# Designing a minibinder for a PTS EIIA domain

The target is a PTS EIIA type-1 domain-containing protein from Erysipelotrichaceae.

Target sequence: MGLFKKKQVFCAPCSGSIIPLCEVSDVVFASETLGPGFAIIPSIGELYAPKNGVISAIFPTKHAVGMTFEDGSEVLFHIGIDTVNLQGEGFSTFVNSGDKVKQGSKLVDFDLPFLESKSIDSTVMVVFTKHKEVSIEPKTVQANEVLDITCE

Starting binder sequence: MIERYWRRAQEIARRRGYSGDLNPIEPLVAKLVLRAVSRGLVALPEEEVEREIEEYLRKLEEALRRQ

A model of the two together, with the target as the first chain:
């Protein structure tokens, strides 16, 4: 079992600028109430699976997706601030709850021009719900780029 | 499962006299769903759900006061 197990690296789920979670304008995310993590100011409105895993939850409004990975870790993706109020407008999903996906599978398209037209903060929060601490260097990334991330 | 925890969160917020925006509750609902799925459960124990929602609302109220 362990001799042939391949670890999946955590890849950027979205193209854009990685910032610390504490810099997000939403106080609940910035205070890490839901867990530690990071955020991405998106340059392209596409969300991809960062590792092989299972889609555990998709909100009816499509702005939030939960994944469980093979190592038992869990991540909540939340696209934008207060975007539940859009009631799904501007979001399209490519997966269903229960789907097994591979790293690089497209999960959600979100319409950046539309969000911008509504003056909505499109920042993507990536929250690790089973970890105590997440550390990552702020940098500009492309989707599916391997990240240098430390989780405890 | 999402709708179940969403209604529960709204009910508890109402009981606490929470008058703020309920949008911040939706990410907690997703976290609870992930936890239930991870454990292979149809639903988390009611006491655990209530504790998590009450704790979250308390922290949210505290964080909003510090703005």
């Amino acid at each position: 079992m362990g001799l042939f197990k391949k670890k999946q690296v955590f890849c950027a789920p979205c193209s854009g600028s990685i910032i610390p979670l504490c810099e997000v304008s939403d106080v609940v995310f910035a205070s890490e109430t839901l867990g530690p993590g990071f955020a991405i100011i998106p340059s392209i409105g596409e969300l991809y699976a960062p590792k092989n895993g299972v889609i555990s939850a998709i909100f009816p409004t499509k702005h939030a997706v939960g994944m469980t990975f093979e190592d038992g870790s869990e991540v909540l993706f939340h696209i934008g601030i207060d975007t539940v109020n859009l009631q799904g407008e501007g979001f399209s999903t490519f997966v269903n709850s229960g789907d097994k996906v591979k790293q690089g599978s497209k999960l959600v398209d979100f319409d950046l021009p539309f969000l911008e037209s509504k003056s909505i903060d499109s920042t993507v929060m990536v929250v690790f719900t089973k970890h105590k601490e997440v550390s990552i260097e702020p940098k500009t990334v492309q989707a599916n780029e391997v990240l240098d991330i430390t989780c405890e | 499962m999402i709708e179940r925890y969403w209604r529960r969160a709204q009910e508890i917020a109402r009981r606490r006299g929470y008058s703020g925006d309920l949008n911040p509750i939706e990410p907690l609902v997703a976290k609870l769903v992930l936890r239930a799925v991870s454990r292979g459960l149809v639903a988390l124990p009611e006491e655990e759900v209530e504790r998590e929602i009450e704790e979250y609302l308390r922290k949210l109220e505290e964080a909003l006061r510090r703005q």

All structures and shifts in binding described here are computed, and none has been checked by measurement.

## Round 1: D21L

Would the D21L variant be predicted to lose grip on the target? No, its grip stays about the same. The binder's loop residue D21 sits near the target's D82, another negative charge. Leucine removes that pairing but finds no steady partner, while binder N23 gains a hydrogen bond to D82. The starting design stays.

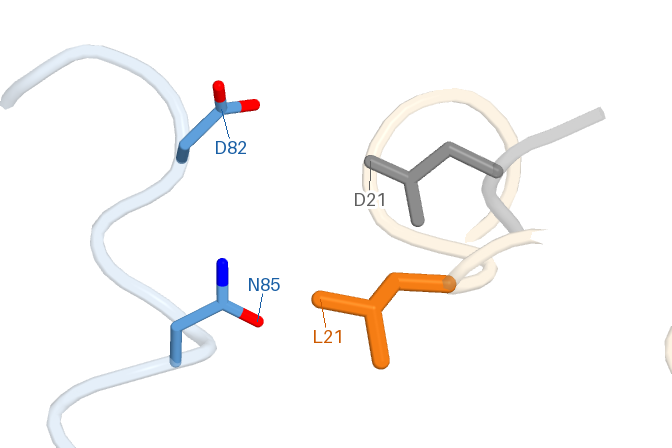
D21L near target D82 and N85, with the old side chain gray, the new one orange and target residues blue. These views use one predicted model apiece and draw its polar contacts as dashes; some don't hold up in repeat predictions, and the text doesn't count them.

## Round 2: N23E/S38A

Does N23E/S38A improve predicted binding, or is it a liability? It's a liability, and the binder cannot be placed with confidence. In its second helix, N23 hydrogen-bonds to target N85, and S38 to target E74 and K130. Glutamate brings negative charge near target D82 and alanine lacks serine's hydroxyl, so either could be responsible.

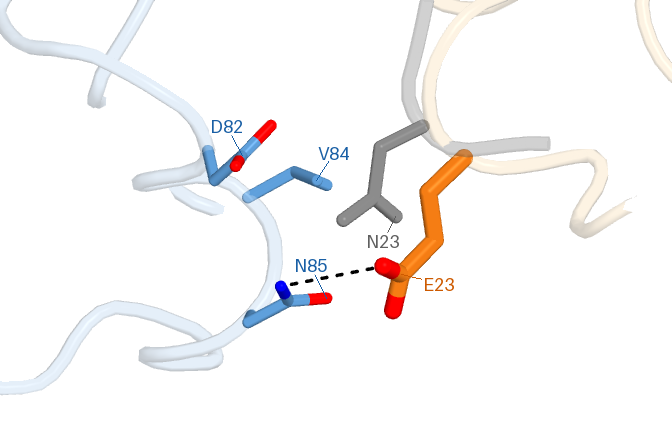
N23E with target D82, V84 and N85.

## Round 3: D21Q/R35M

Is D21Q/R35M predicted to bind worse than the best design so far? No, it is roughly equivalent, and is not kept. Neither new side chain holds a steady contact, though binder R35 only grazed target E74 anyway. Binder N23 and K31 lose their hydrogen bonds to the target. Again, removing the charge at binder position 21 brings no net gain.

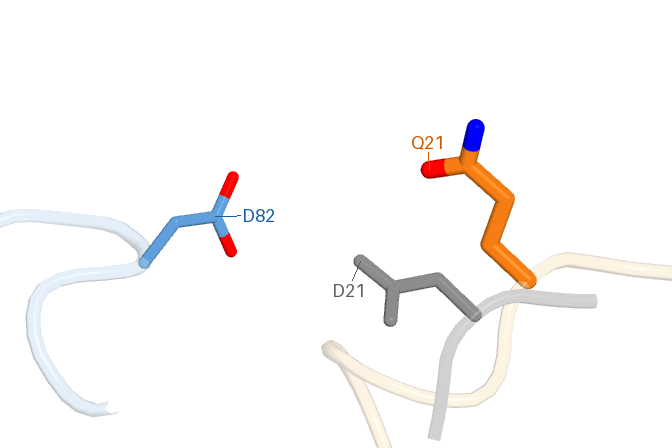
D21Q with target D82.

## Round 4: L28A/L34Y

Is L28A/L34Y a good idea or a bad one? A bad one: predicted binding drops sharply, with no reliable pose. Both leucines belong to the binder's second helix, where L28 rests on target L34 and binder L34 on target G66. Alanine may give up hydrophobic contact, while a rigid tyrosine ring may crowd the target's strand.

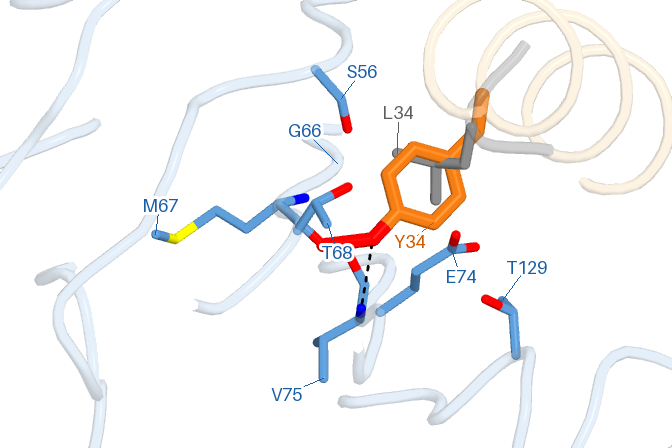
L34Y with target S56, G66, M67, T68, E74, V75 and T129.

## Round 5: R35M/S38I

Is R35M/S38I expected to enhance or reduce affinity? It is expected to reduce it, and the pose becomes uncertain. R35M was tolerated alongside D21Q, so suspicion falls on S38I. Isoleucine's branched hydrocarbon cannot replace serine's hydrogen bonds to target E74 and K130.

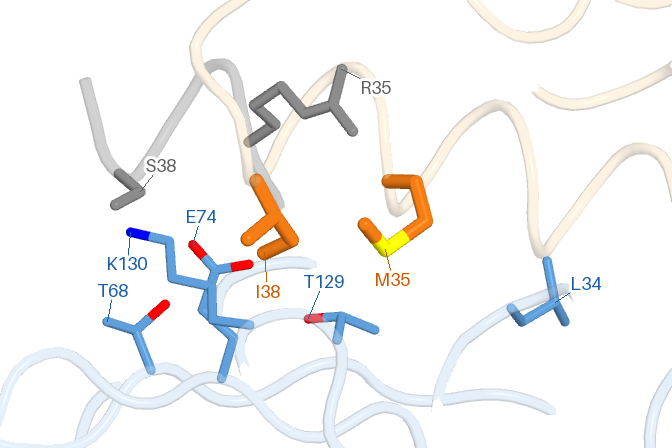
S38I and R35M laid onto the earlier design's pose, with target L34, T68, E74, T129 and K130.

## Round 6: S38K

Is S38K predicted to be better, worse or the same for binding? Much worse, with no dependable pose. Lysine might seem a match for target E74, but it also brings length and positive charge near target K130. Together with the alanine and isoleucine variants, this suggests that the site prefers a small polar side chain.

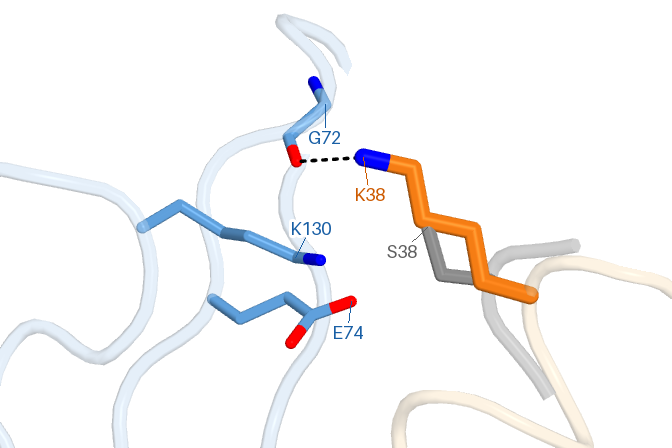
S38K with target G72, E74 and K130.

## Round 7: L34A/K59Y

Would L34A/K59Y lose grip on the target in the model? Yes, its grip would loosen, leaving its placement in doubt. Alanine shortens the binder's reach toward target G66, and tyrosine replaces a flexible third-helix lysine that lies against target T33. Lost packing or an awkward ring could each explain the result.

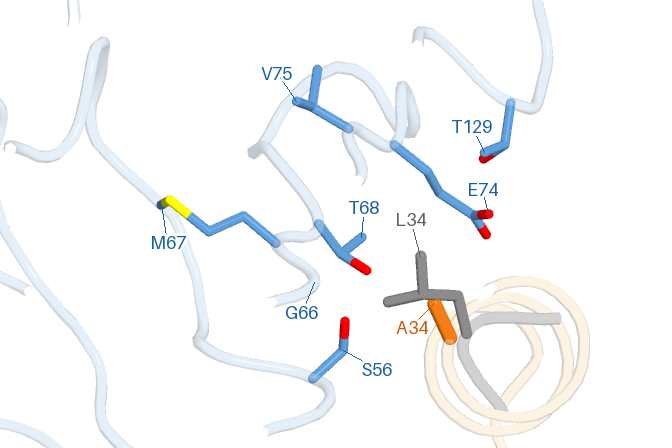
L34A with target S56, G66, M67, T68, E74, V75 and T129.

## Round 8: E26R/L60M

Does E26R/L60M help predicted binding, or is it a liability? It's a serious liability, and no trustworthy pose emerges. Binder E26 lies against target F59 and V84, and binder L60 against target V28. Reversing a charge within the interface looks more disruptive than exchanging hydrophobic residues, but neither change is tested alone.

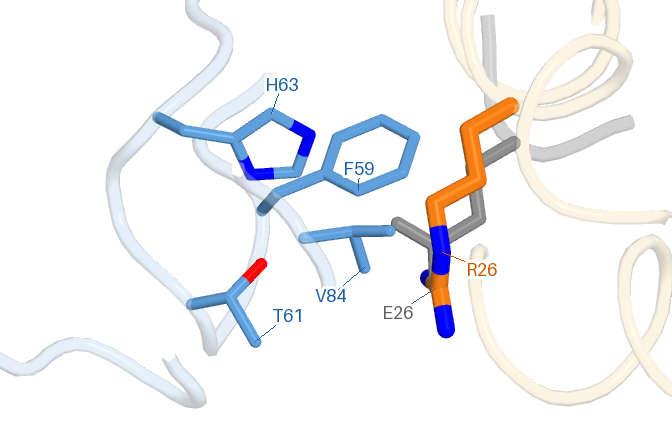
E26R laid onto the earlier design's pose, with target F59, T61, H63 and V84.

## Round 9: L34M/K59R

Is L34M/K59R computed to bind worse than the best design so far? No, it is better, and both changes are carried forward. Binder M34 keeps leucine's contact with target G66 and extends to E74, V75 and L76. Binder R59 meets target T33 as lysine did. A long, flexible side chain plausibly fits these strands better than leucine, alanine or tyrosine, although arginine may share the credit.

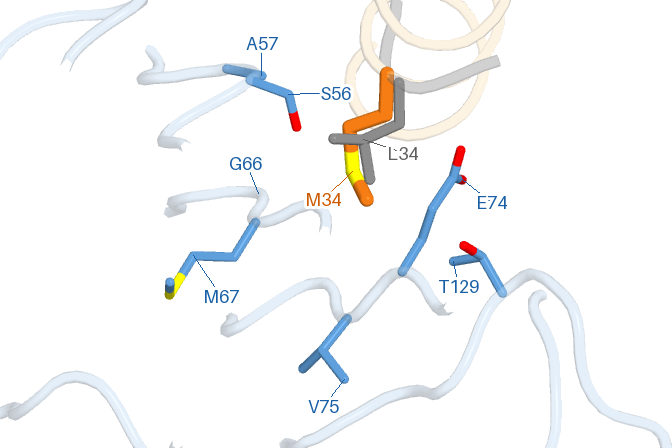
L34M with target S56, A57, G66, M67, E74, V75 and T129.

## Round 10: N23Y/P27I

Good idea or bad idea: N23Y/P27I? Bad idea; predicted binding falls and the pose is unclear. Binder P27 nestles against target F29, L34 and H78, where isoleucine may be the wrong shape. Tyrosine also removes the small amide through which binder N23 bonds to target N85.

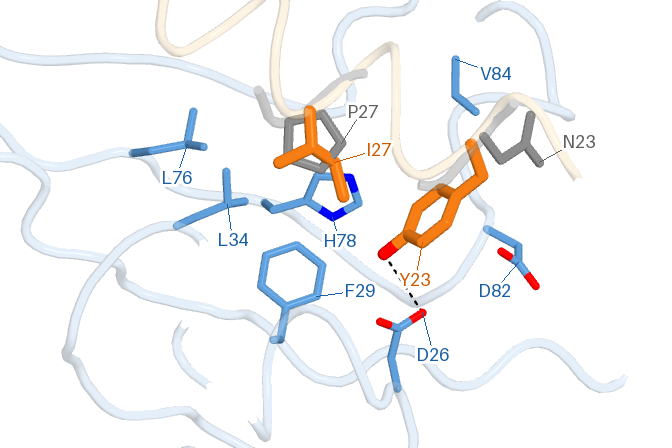
N23Y and P27I with target D26, F29, L34, L76, H78, D82 and V84.

## Round 11: N23M/Q67F

Should we expect N23M/Q67F to raise or lower affinity? To lower it, with no convincing pose. Methionine could in principle cover target V84, but cannot reproduce asparagine's bond to target N85. The binder's terminal Q67 only brushes target V27, so position 23 is the likelier cause.

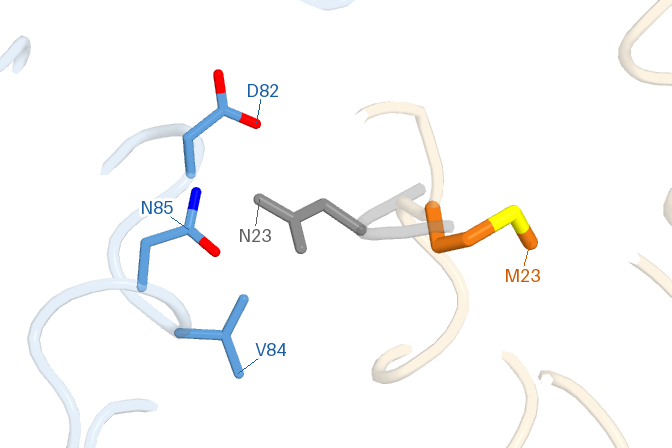
N23M with target D82, V84 and N85.

## Round 12: V33I/V37M

Does V33I/V37M come out better, worse or the same in predicted binding? Worse, and its position on the target is uncertain. These valines in the binder's second helix rest on target A57 and S56, respectively. Both replacements are larger, which hints that there is little spare room along this strand.

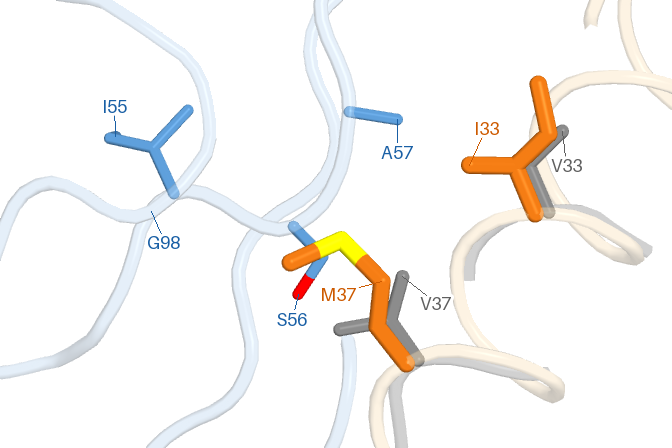
V33I and V37M with target I55, S56, A57 and G98.

## Round 13: V29M/Y56L

If V29M/Y56L were made, would it be expected to lose grip? No, its grip would tighten, and it becomes the best design so far. Binder M29 touches target F59 more lightly than valine did. In the third helix, L56 keeps tyrosine's contacts with target V28 and T33 but leaves target L34.

Elsewhere, binder N23 packs against and hydrogen-bonds to target D82, and binder P24 reaches target V28, while binder M34 and S38 lose contacts with target E74. The smaller leucine may let the binder settle differently, though the two changes are not separated.

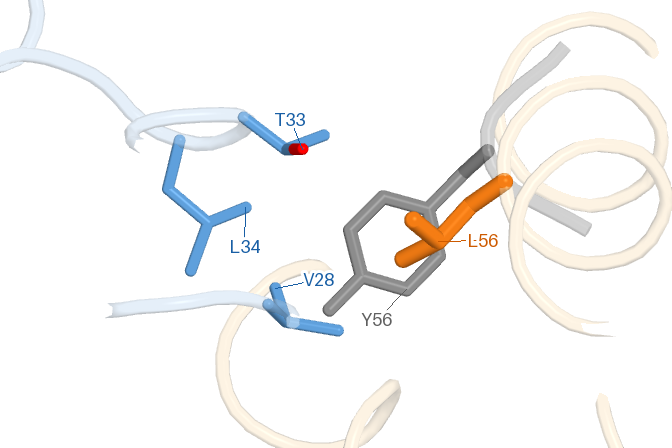
Y56L with target V28, T33 and L34.

## Round 14: L56W

Is L56W a predicted improvement or a liability? A major liability. Tryptophan still touches target V28 but loses T33, and binder N23 parts from target D82. Binder M34 gains contact with target E74 and V75, yet that does not compensate. The bulky ring probably disturbs the seating that leucine allows.

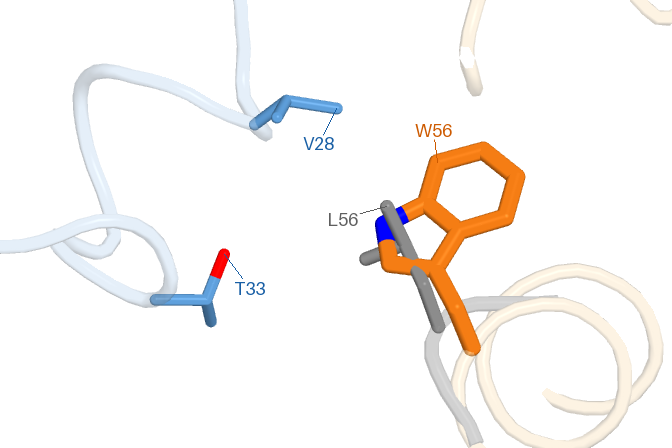
L56W with target V28 and T33.

## Round 15: E26D/L28Y

Is E26D/L28Y modelled as a weaker binder than the best design so far? Yes, far weaker, without a credible pose. At this stage, binder E26 hydrogen-bonds to target H63 and H78. Aspartate keeps the charge but may be too short to reach them, while tyrosine may crowd the place where binder L28 meets target L34.

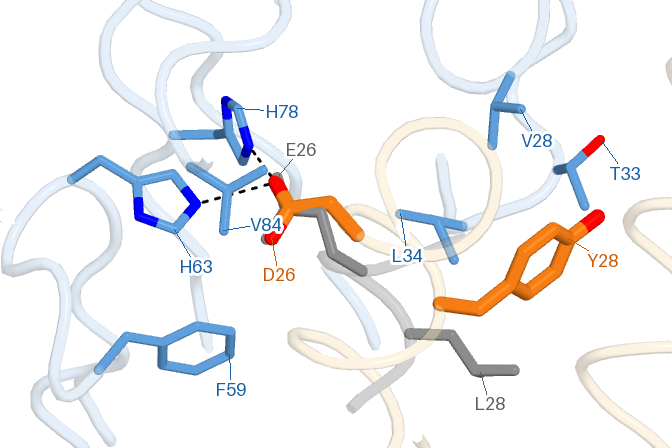
E26D and L28Y with target V28, T33, L34, F59, H63, H78 and V84.

## Round 16: N23K/K31E

How about N23K/K31E, good idea or bad? Bad; computed affinity falls steeply and the pose is unresolved. Lysine could pair with target D82, but replaces a compact amide that bonds to both D82 and N85. Binder K31 donates a hydrogen bond to the backbone of target L34, which a charged glutamate cannot do. Either loss could matter.

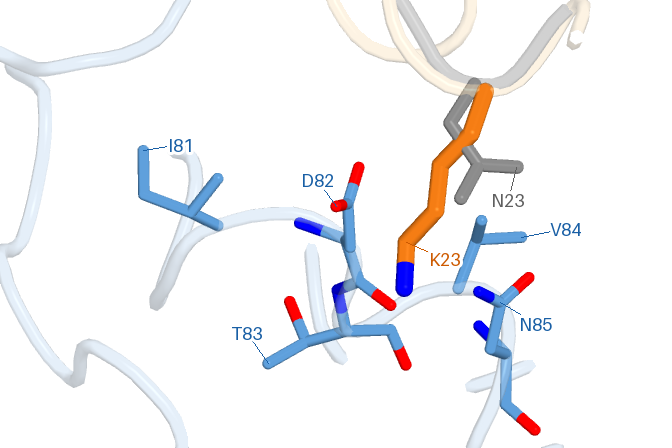
N23K laid onto the earlier design's pose, with target I81, D82, T83, V84 and N85.

## Round 17: A30G

Is A30G expected to be affinity-enhancing or affinity-reducing? Strongly enhancing, and it is carried forward. Like alanine, glycine here only skims target A57, F59 and L76, while binder M34 regains contact with target E74 and V75. Glycine usually destabilizes a helix, but losing the methyl group may let this one sit closer. The contacts alone do not explain so large a gain.

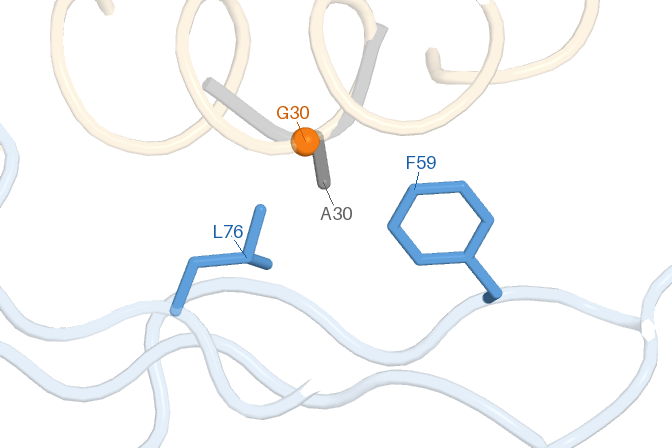
A30G with target F59 and L76.

## Round 18: I2F/L64R

Is I2F/L64R predicted to bind better, worse or the same? Worse. In the binder's first helix, F2 retains isoleucine's contacts with target F59 and P60 and adds I58. Binder position 64 makes no lasting contact with either side chain. Binder P24 loses target V28 and binder M34 loses target E74, so the added packing may come at a cost elsewhere.

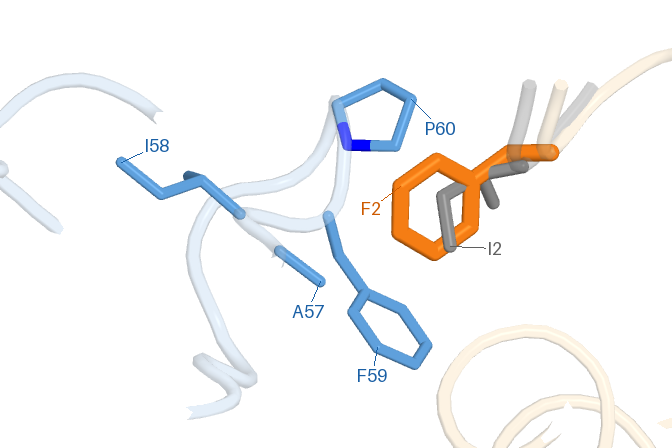
I2F with target A57, I58, F59 and P60.

## Round 19: I2F/L56F

Would I2F/L56F loosen the predicted grip? Yes, it would. Binder F2 again adds target I58, and binder F56 adds target L34 to its contacts with V28 and T33. But binder N23 separates from target D82, as it did with tryptophan at position 56. This fits a preference for leucine over rings there, though I2F may also contribute.

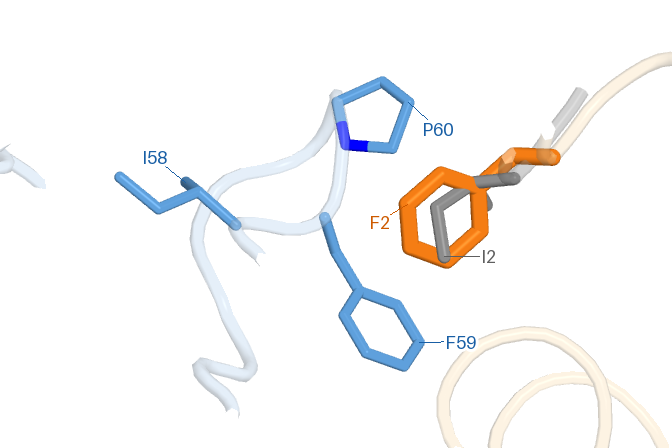
I2F with target I58, F59 and P60.

## The resulting design

The best design overall comes from round 17 and carries V29M/A30G/L34M/Y56L/K59R. It is predicted to bind far better than the starting design, with a confidently modelled interface.

Final binder sequence: MIERYWRRAQEIARRRGYSGDLNPIEPLMGKLVMRAVSRGLVALPEEEVEREIEELLRRLEEALRRQ

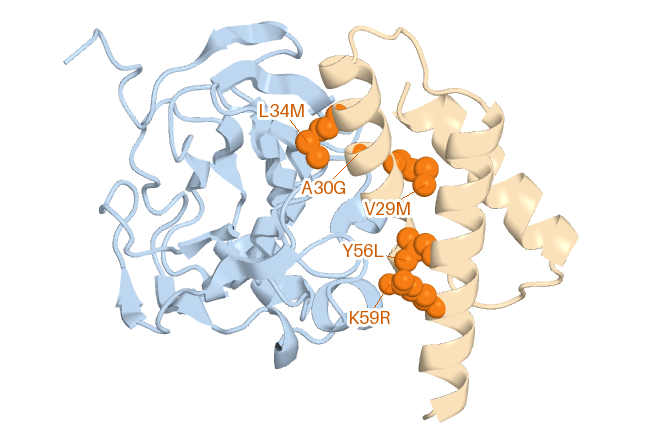
The whole final complex, with the target pale blue, the binder pale orange and side chains that differ from the start as orange spheres.

## What this target wants from a binder

The predictions favor a closely fitted second helix. The clearest single gain is glycine at binder position 30, facing target A57, F59 and L76. They also favor flexible methionine at binder position 34, across target G66 and E74 to L76, and leucine at 56, against target V28 and T33, although each arrived with a second change. The remaining packing includes binder I2 on target F59 and P60, binder P27 and L28 around target L34, and compact binder valines 33 and 37 on target A57 and S56.

For polar contacts, the predictions favor keeping the binder's N23 for target D82 and N85, E26 for target H63 and H78, K31 for the backbone of target L34, and S38 for target E74. Most of that evidence comes from paired changes. Binder positions 21 and 35 appear more tolerant.

The predictions disfavor variants with aromatic rings at binder positions 2, 23, 28, 34 or 56, reversed charges at 26 or 31, or a long or nonpolar residue at 38. On this surface, a larger side chain can touch more of the target and still lower predicted binding.